Designing a Minibinder for the Alkaline Shock Family Protein YloU from Pseudonocardia

A binder for this target has to satisfy two kinds of chemistry at once. The site includes the target strand running from Ala84 to Val89, whose backbone can pair with a strand from a partner. Close by are nonpolar side chains, among them Ile33, Leu46, Val53 and Ile88, which favor greasy company. Around them stand the arginines Arg32, Arg72 and Arg76, whose positive charges call for acidic partners or at least polar ones. A good design must bury the first group without leaving the second unanswered.

The target is the alkaline shock family protein YloU, in this sequence: MMRAQLDQLGRIARAVLDCPDVVSLHAGPTGRIASATATGRIVGLLFQGQCLVVGVIAERDTTNAEVTASVRRAVRPLLPGPMAVTVIVSAPRPSTAGV

The binder is a minibinder of 83 residues, which starts as: HPSEEELKLYKRLEKLLYRLKTAFYMKMYGLSEEEAKKKAKEEVEKVPPEQYMDAILKVLGGMPGLDVDIYESEDEINFDVTP

Backbone model:
């Protein structure tokens, strides 16, 4: 059971990252959207109760609605049943030169 | 100058938690908006700020069949419930 769920998380991560609207998986504003695995940690995916929580950073020219629809469509077929999908779209933090 | 960003984040997470709990009580327990807001406020006041995100996740996990989209911007965190 646990091994099947861990394999599923890997498949979900690949599906999310294959979305052209997605730059990366993201652990959320406090780093809490992540799952432990036998080999480490999967950032941006968390099963919480009856919900899969997916954190992403979206492509610059994509609307929030487009990203969330793409992510949800990509992950829904991989879920083991009727499960809610929450998508957290984080804005990319600007990386600026010096202070 | 250590925690200005953390304080801003905690304030935004507090608002998100409050709004999610209000929606939770209205949809899952059938409370009126006024009753749901009161109950949400009472519960959020008891949550330490460093635990706001854990509490948010717990609310999300308790709403089966309701997809939620959360959008974080520079100044706020908003959410939308998807049918």
């Amino acid at each position: 059971m646990m091994r099947a769920q861990l394999d599923q998380l890997g498949r979900i991560a690949r599906a999310v990252l294959d979305c052209p609207d997605v730059v990366s998986l993201h652990a959320g504003p406090t780093g809490r959207i992540a799952s432990a695995t036998a080999t480490g940690r999967i950032v941006g995916l968390l099963f919480q109760g009856q919900c899969l929580v997916v954190g992403v950073i979206a492509e610059r020219d994509t609307t929030n609605a487009e990203v969330t629809a793409s992510v949800r469509r990509a992950v829904r077929p991989l879920l083991p049943g009727p499960m809610a999908v929450t998508v957290i779209v984080s804005a990319p933090r600007p990386s600026t030169a010096g202070v | 100058h250590p925690s200005e960003e953390e304080l801003k984040l905690y304030k935004r997470l507090e608002k998100l938690l409050y709004r999610l709990k209000t929606a939770f009580y209205m949809k899952m327990y059938g409370l009126s908006e006024e009753e749901a807001k009161k109950k949400a406020k009472e519960e959020v006041e008891k949550v330490p700020p460093e635990q706001y995100m854990d509490a948010i996740l717990k609310v999300l996990g308790g709403m089966p069949g309701l997809d939620v989209d959360i959008y974080e911007s520079e100044d706020e965190i908003n959410f939308d419930v998807t049918p």

In the starting model, the binder's first strand lies along the target strand, with Val68, Ile70 and Glu72 forming backbone hydrogen bonds to it. Asp67 and Asp69 on that strand form salt bridges with the target's Arg72, and Asp67 also reaches Arg76. The binder's third helix supplies Met53, Leu57 and Leu60 as nonpolar contacts and Asp54 as a salt bridge to Arg32. Every structure and every verdict below is the opinion of a prediction model about the interface; nothing here was measured at the bench.

The first variant is E72I, at the end of the binder's first strand, and the modelled interface stays about the same. Glu72 touches the target's Pro29, pairs through its backbone with Val89 and Ala91, and hydrogen-bonds to Ser90. Ile72 keeps the backbone pairing and Pro29, loses Ser90 and gains Ile88. A nonpolar contact probably makes up for the lost polar one. The starting design remains the best design so far.

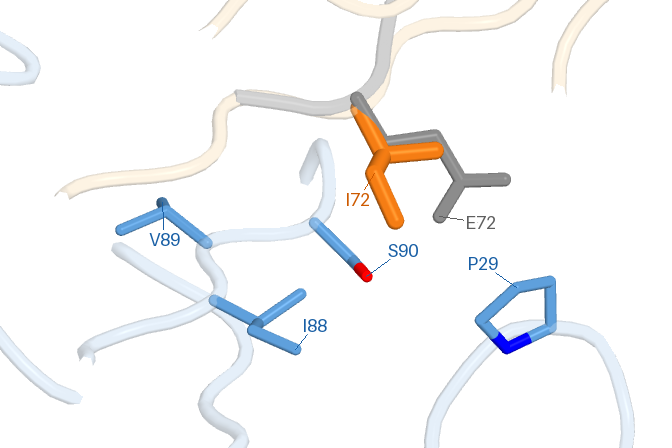
E72I in close-up, with the old side chain in gray, the new one in orange and the target's Pro29, Ile88, Val89 and Ser90 in blue. Dashes in these pictures mark polar contacts in a single prediction; some don't hold up in repeat predictions, and the text doesn't count them.

Next comes K58R, on the third helix, which leaves the modelled interface essentially unchanged. Lys58 only grazes the target's Gln48, and Arg58 does the same. Both side chains are long and positively charged, so a neutral result is unsurprising. The mutation is not carried forward.

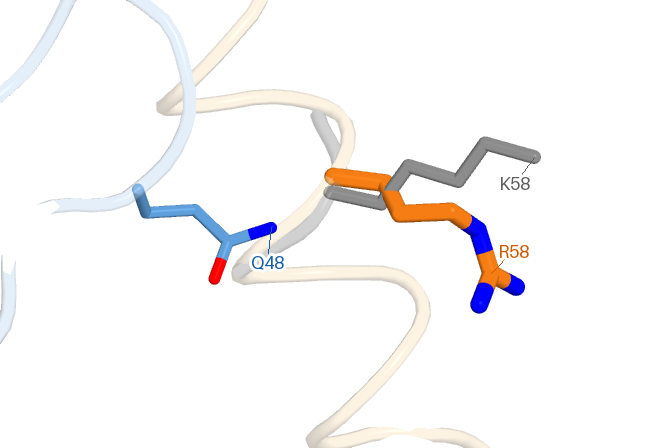
K58R in close-up beside the target's Gln48.

At the same position, K58P makes the modelled interface deteriorate. Pro58 still has only a marginal contact with Gln48, so the contacts do not account for the loss. The likelier cause is within the binder: proline fits poorly inside a helix, and this helix carries several interface residues. The best design so far is again unchanged.

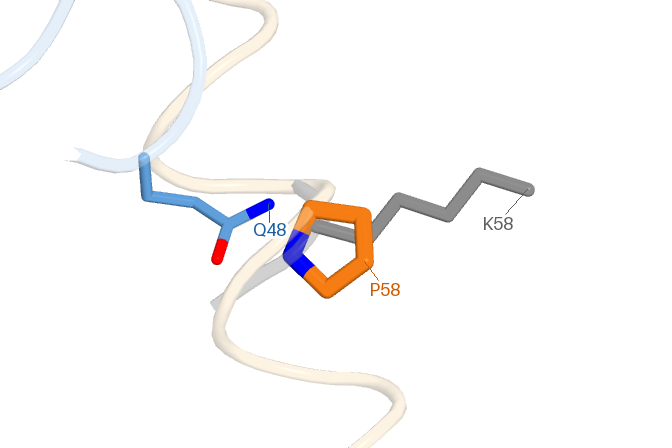
K58P in close-up beside the target's Gln48.

The variant E5W changes the first helix, and the modelled interface neither improves nor deteriorates noticeably. Glu5 forms a salt bridge with the target's Arg93; Trp5 merely brushes that arginine. Losing the charge pair costs little in the prediction, which suggests that this salt bridge contributes modestly. The design keeps Glu5.

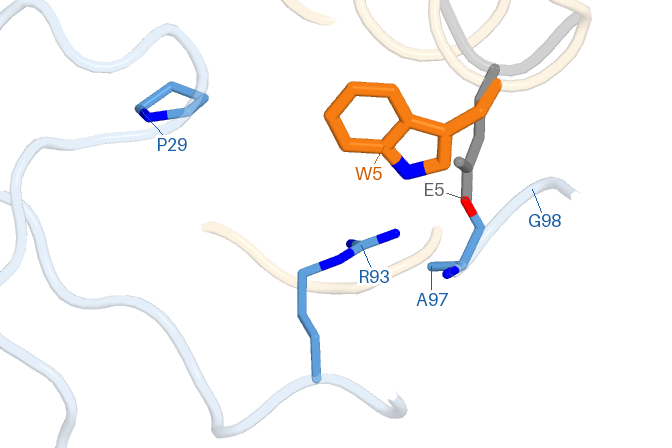
E5W in close-up, with the target's Pro29, Arg93, Ala97 and Gly98.

With M53Y, on the third helix, the modelled interface deteriorates. Met53 lies against the target's Thr30 and Arg32. Tyr53 touches both and adds Pro29 and Ile33, so the variant does worse despite having more contacts. One possible reason is that a bulky, rigid ring settles less easily here than a flexible methionine. Met53 stays.

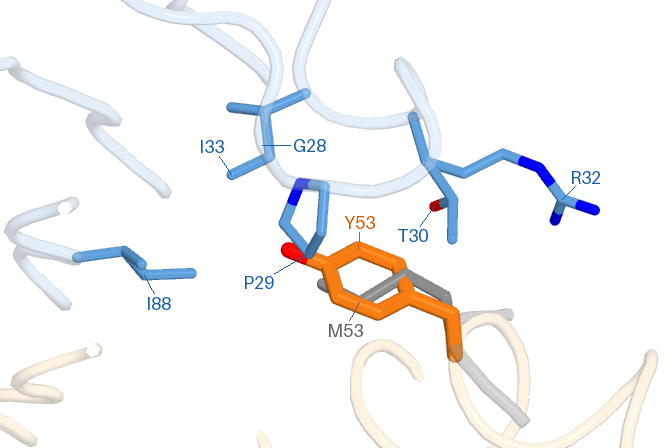
M53Y in close-up, with the target's Gly28, Pro29, Thr30, Arg32, Ile33 and Ile88.

T82S, on the binder's second strand, gives a modelled interface of about the same quality. Thr82 has a slight contact with the target's Arg72, and the smaller Ser82 has none that lasts. So little was at stake that its loss hardly matters, and the mutation is set aside.

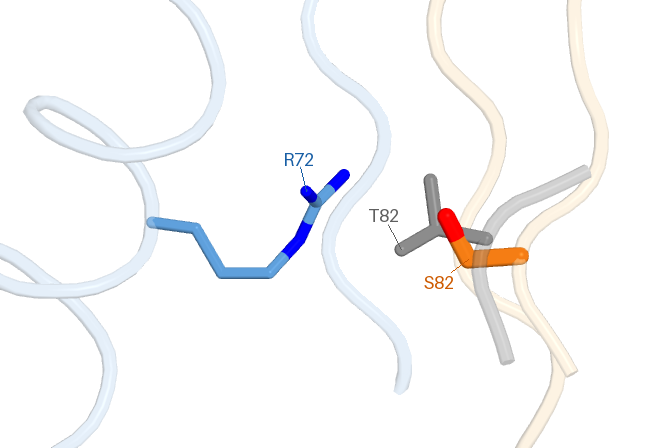
T82S in close-up beside the target's Arg72.

One residue earlier on the second strand, V81I improves the modelled interface. Neither Val81 nor Ile81 makes a lasting contact with the target, so the interface itself offers no explanation. The extra bulk may help the binder's own packing, though the contacts cannot confirm this. V81I is carried forward, and later variants are built on it.

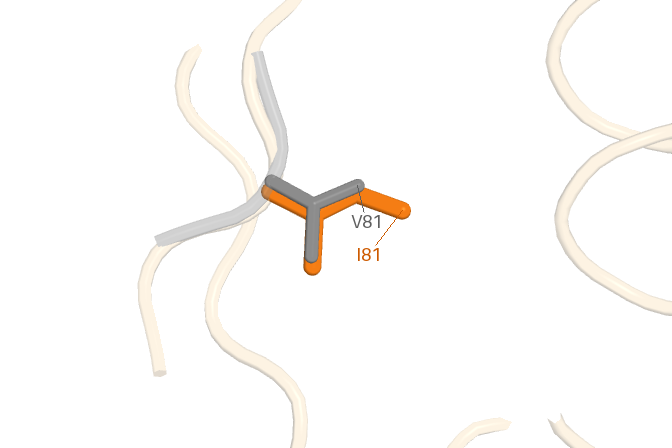
V81I in close-up, where no target residue is near enough to be drawn.

The variant L66Y, in the loop just before the first strand, also brings an improvement in the modelled interface. Leu66 has a fleeting contact with the target's Ala84, and Tyr66 has no more than that. Again the contacts do not explain the gain. L66Y joins V81I in the best design so far.

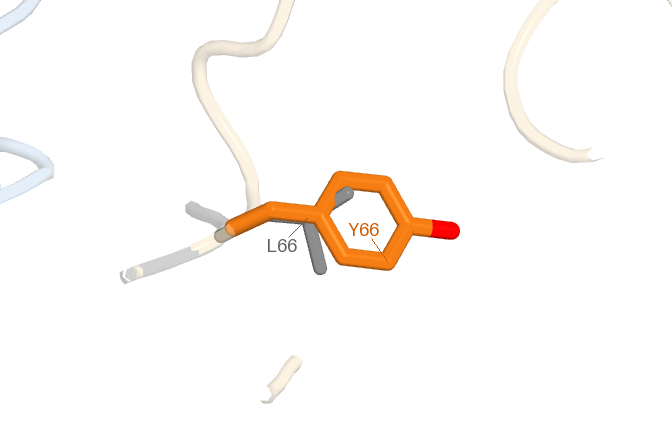
L66Y in close-up, where no target residue is near enough to be drawn.

In the middle of the first strand, I70V causes the modelled interface to deteriorate. Val70 retains everything listed for Ile70: the backbone pairing with the target's Val87 and Val89, and the contact with Ile88. What changes is size, so the smaller side chain probably covers less nonpolar surface. Ile70 is kept.

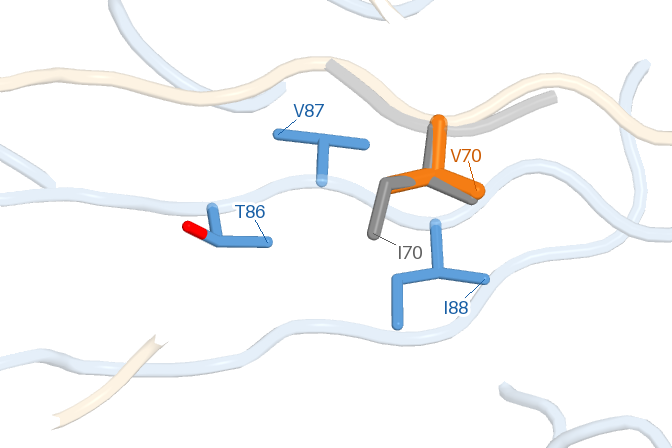
I70V in close-up, with the target's Thr86, Val87 and Ile88.

D69N, on the same strand, leaves the modelled interface about where it was. Asp69 hydrogen-bonds to the target's Thr68, lies against it, and forms a salt bridge with Arg72. Asn69 still touches Thr68 and exchanges the salt bridge for a hydrogen bond to Arg72. Elsewhere, Leu57 gains Ile33 while Pro64 loses Gln50. A polar side chain of the same size seems able to stand in for the acid, but the best design so far retains Asp69.

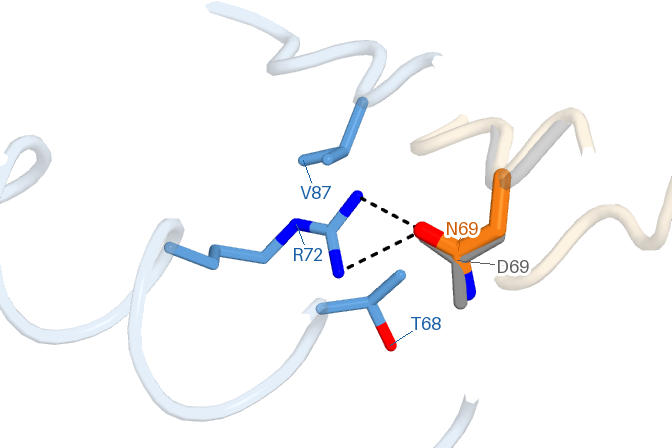
D69N in close-up, with the target's Thr68, Arg72 and Val87.

At the start of the strand, D67Y makes the modelled interface deteriorate badly. Asp67 forms salt bridges with the target's Arg72 and Arg76, and its side chain hydrogen-bonds to the backbone of Val85. Tyr67 has none of these, only contacts with Arg72 and Ala84. Nearby, Val68 loses its backbone pairing with Val87 and bonds to Thr86 instead, while Asp69 turns from Thr68 to the backbone of Val87. An uncharged ring cannot replace an acid facing two arginines, which is probably much of the cost. Asp67 remains.

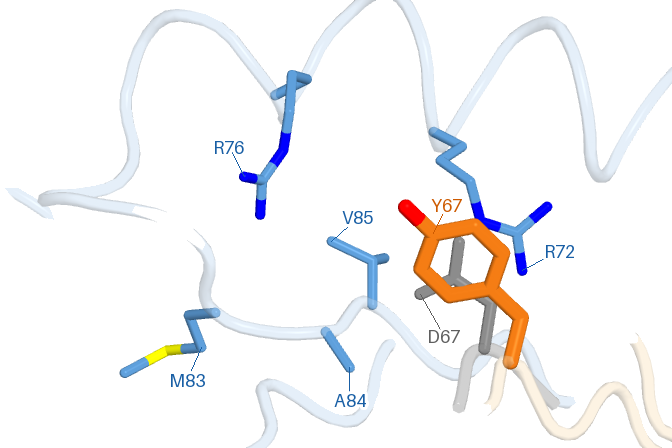
D67Y in close-up, with the target's Arg72, Arg76, Met83, Ala84 and Val85.

The variant R12F moves to the first helix, and the modelled interface deteriorates. Arg12 has no lasting contact with the target, whereas Phe12 lightly touches Pro29. Leu13 also gains Pro29, and Met53 gains Ile33. These are all additions, so the contacts do not explain the poorer result. Arg12 is retained.

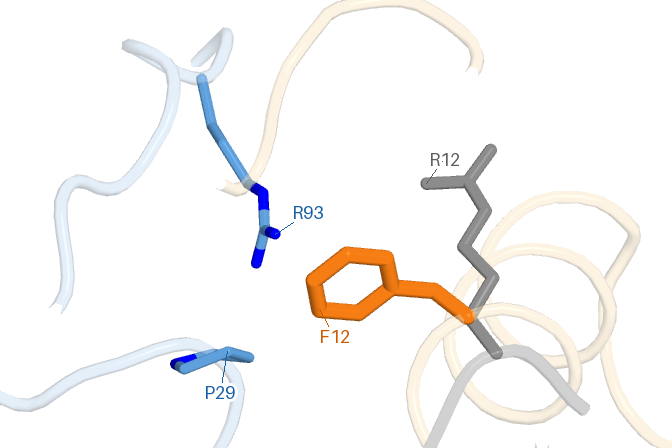
R12F in close-up, with the target's Pro29 and Arg93.

Returning to the middle of the first strand, I70D produces a severe deterioration in the modelled interface. Ile70 pairs with Val87 and Val89 and covers Ile88; Asp70 retains only a faint contact with Val87. The whole binder shifts: Met53 leaves Thr30 and Arg32 for Ile88, Leu60 meets Cys51, the backbone of Leu57 bonds to Gln48, and Pro64 loses Gln50. A charged side chain is poorly suited to this nonpolar spot, a likely reason for the shift. The best design so far keeps Ile70.

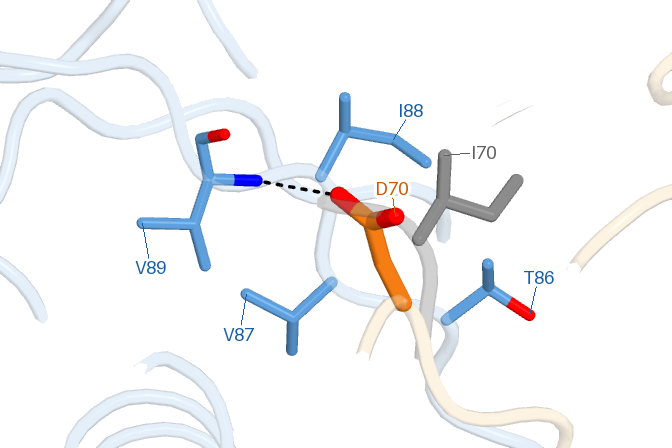
I70D in close-up, with the target's Thr86, Val87, Ile88 and Val89.

I70F keeps the position nonpolar, yet here too the modelled interface deteriorates greatly. Phe70 preserves the backbone pairing with Val87 and Val89 and touches both Thr86 and Ile88. Its neighbors change, however: Val68 loses its side-chain contact with Thr86 and gains a backbone bond to it, and Asp69 trades Thr68 for the backbone of Val87. Leu57 gains Ile33. The larger ring probably disturbs the strand around it. Ile70 stays once more.

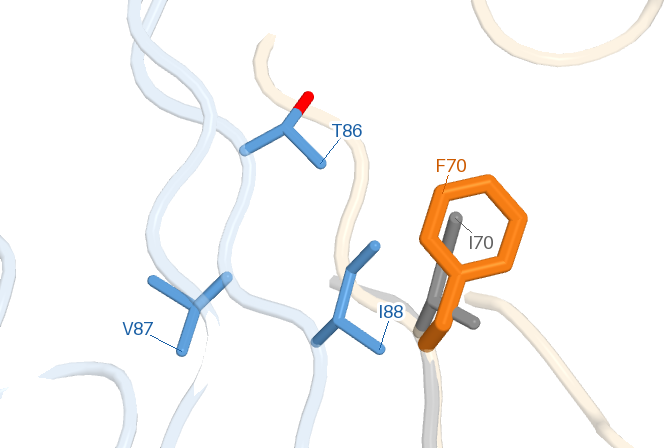
I70F in close-up, with the target's Thr86, Val87 and Ile88.

Next along the strand, Y71F has little effect on the modelled interface. Tyr71 lies against the target's Asn64, and Phe71 does so too while adding Thr68 and Val89. The two side chains differ only by a hydroxyl group, which appears dispensable here. Tyr71 is left in place.

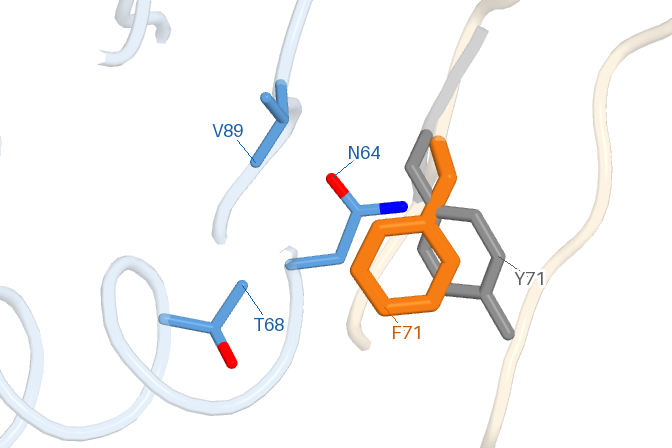
Y71F in close-up, with the target's Asn64, Thr68 and Val89.

V68A, on the same strand, likewise leaves the modelled interface about the same. Val68 touches Thr86 and pairs through its backbone with Val87. Ala68 keeps both and adds backbone hydrogen bonds to Val85 and Arg72. The backbone may matter more here than the size of the side chain. The mutation is not adopted.

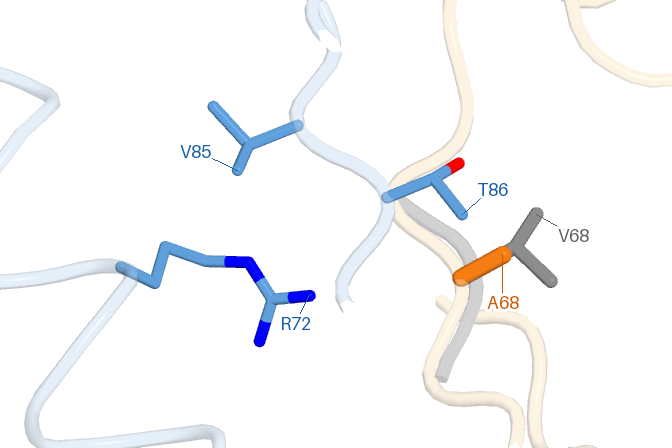
V68A in close-up, with the target's Arg72, Val85 and Thr86.

The variant D69Q revisits the acid next to it, and the modelled interface becomes far worse. Gln69 keeps its hydrogen bond to and contact with Thr68 but loses the salt bridge to Arg72. Asp67 loses its own salt bridge to Arg72 as well, while the backbone of Val68 gains a bond to that arginine. Lost charge alone is not a sufficient reason, since Asn69 is also neutral; the extra length of glutamine may prevent it from meeting Arg72 as asparagine does. Asp69 is kept.

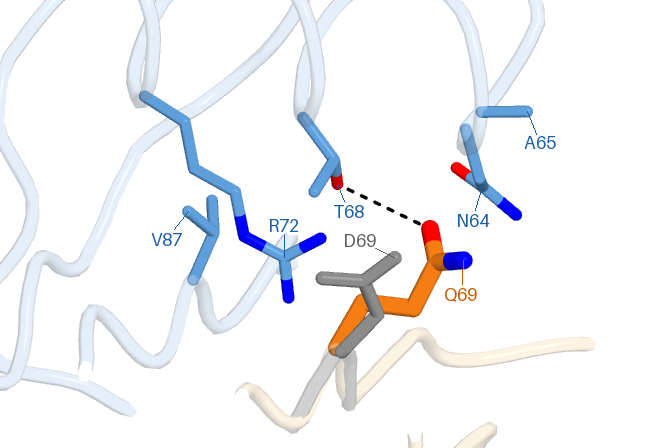
D69Q in close-up, with the target's Asn64, Ala65, Thr68, Arg72 and Val87.

G61L, at the end of the third helix, also makes the modelled interface much worse. Gly61 sits close to the target's Gln48, Gly49, Gln50 and Cys51, with only slight contacts. Leu61 presses on Gln48, and Leu57 loses Leu46, Gln48 and Val53, gaining only Ile33. The added side chain probably has too little room and pushes its neighbor out of place. Gly61 remains in the best design so far.

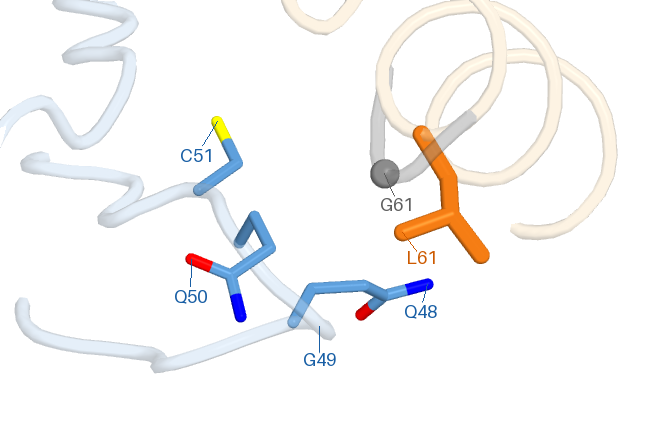
G61L in close-up, with the target's Gln48, Gly49, Gln50 and Cys51.

E72K returns to the end of the first strand, and the modelled interface improves. In the current design, Glu72 pairs through its backbone with Val89, touches Ser90 and forms a salt bridge with Arg93. Lys72 has only light contacts with Asn64 and Val89, while the backbone of Val68 gains a hydrogen bond to Arg72. On paper the exchange looks like a loss, and the contacts do not explain why the prediction favors it. E72K is carried forward.

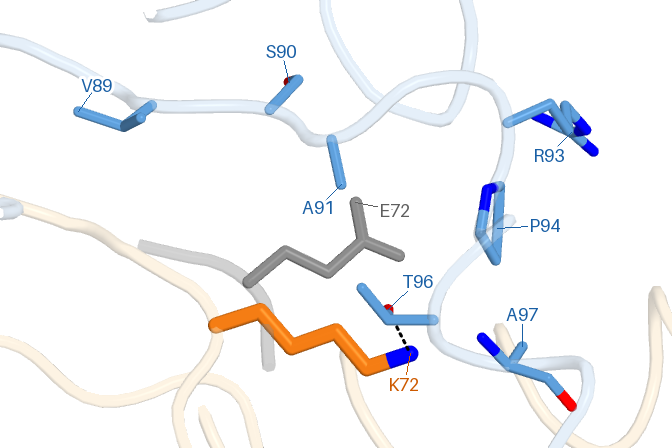
E72K in close-up, with the target's Val89, Ser90, Ala91, Arg93, Pro94, Thr96 and Ala97.

The best design overall therefore carries L66Y + V81I + E72K, and its modelled interface is far better than that of the starting design. Its sequence is: HPSEEELKLYKRLEKLLYRLKTAFYMKMYGLSEEEAKKKAKEEVEKVPPEQYMDAILKVLGGMPGYDVDIYKSEDEINFDITP

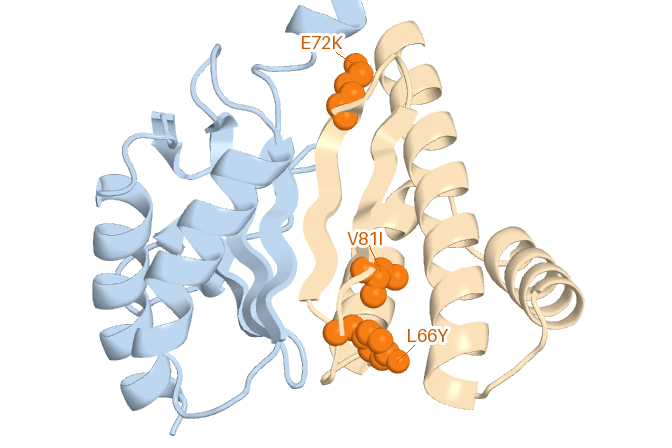
The whole final complex, with the target in pale blue, the binder in pale orange and the side chains that differ from the start as orange spheres.

What this target wants, as far as the predictions show, is a strand that pairs with its own, anchored by acids and one well-sized nonpolar residue. Position 67 favors aspartate, which answers Arg72 and Arg76; tyrosine there is heavily penalized. Position 69 favors a short polar side chain that can reach Arg72: aspartate and asparagine score alike, while the longer glutamine does not suit. Position 70 favors isoleucine, with valine too small, phenylalanine too large and aspartate too polar. Positions 68 and 71 are more forgiving, accepting alanine for valine and phenylalanine for tyrosine.

On the third helix, the predictions favor a flexible methionine at 53 over tyrosine, and glycine at 61 over leucine. Leu57, Leu60 and Asp54 hold nonpolar contacts and the salt bridge to Arg32 in the final model, but they were never varied, so their importance is inferred from contacts alone. Proline is best avoided at 58, where lysine and arginine do equally well.

At the edges, more contact is not a reliable guide. M53Y and R12F both add contacts and are predicted to be worse, while the three mutations in the final design add few or none of their own. Tyrosine at 66, isoleucine at 81 and lysine at 72 are favored for reasons the contacts leave open, so they are better treated as observations about this design than as rules for the target.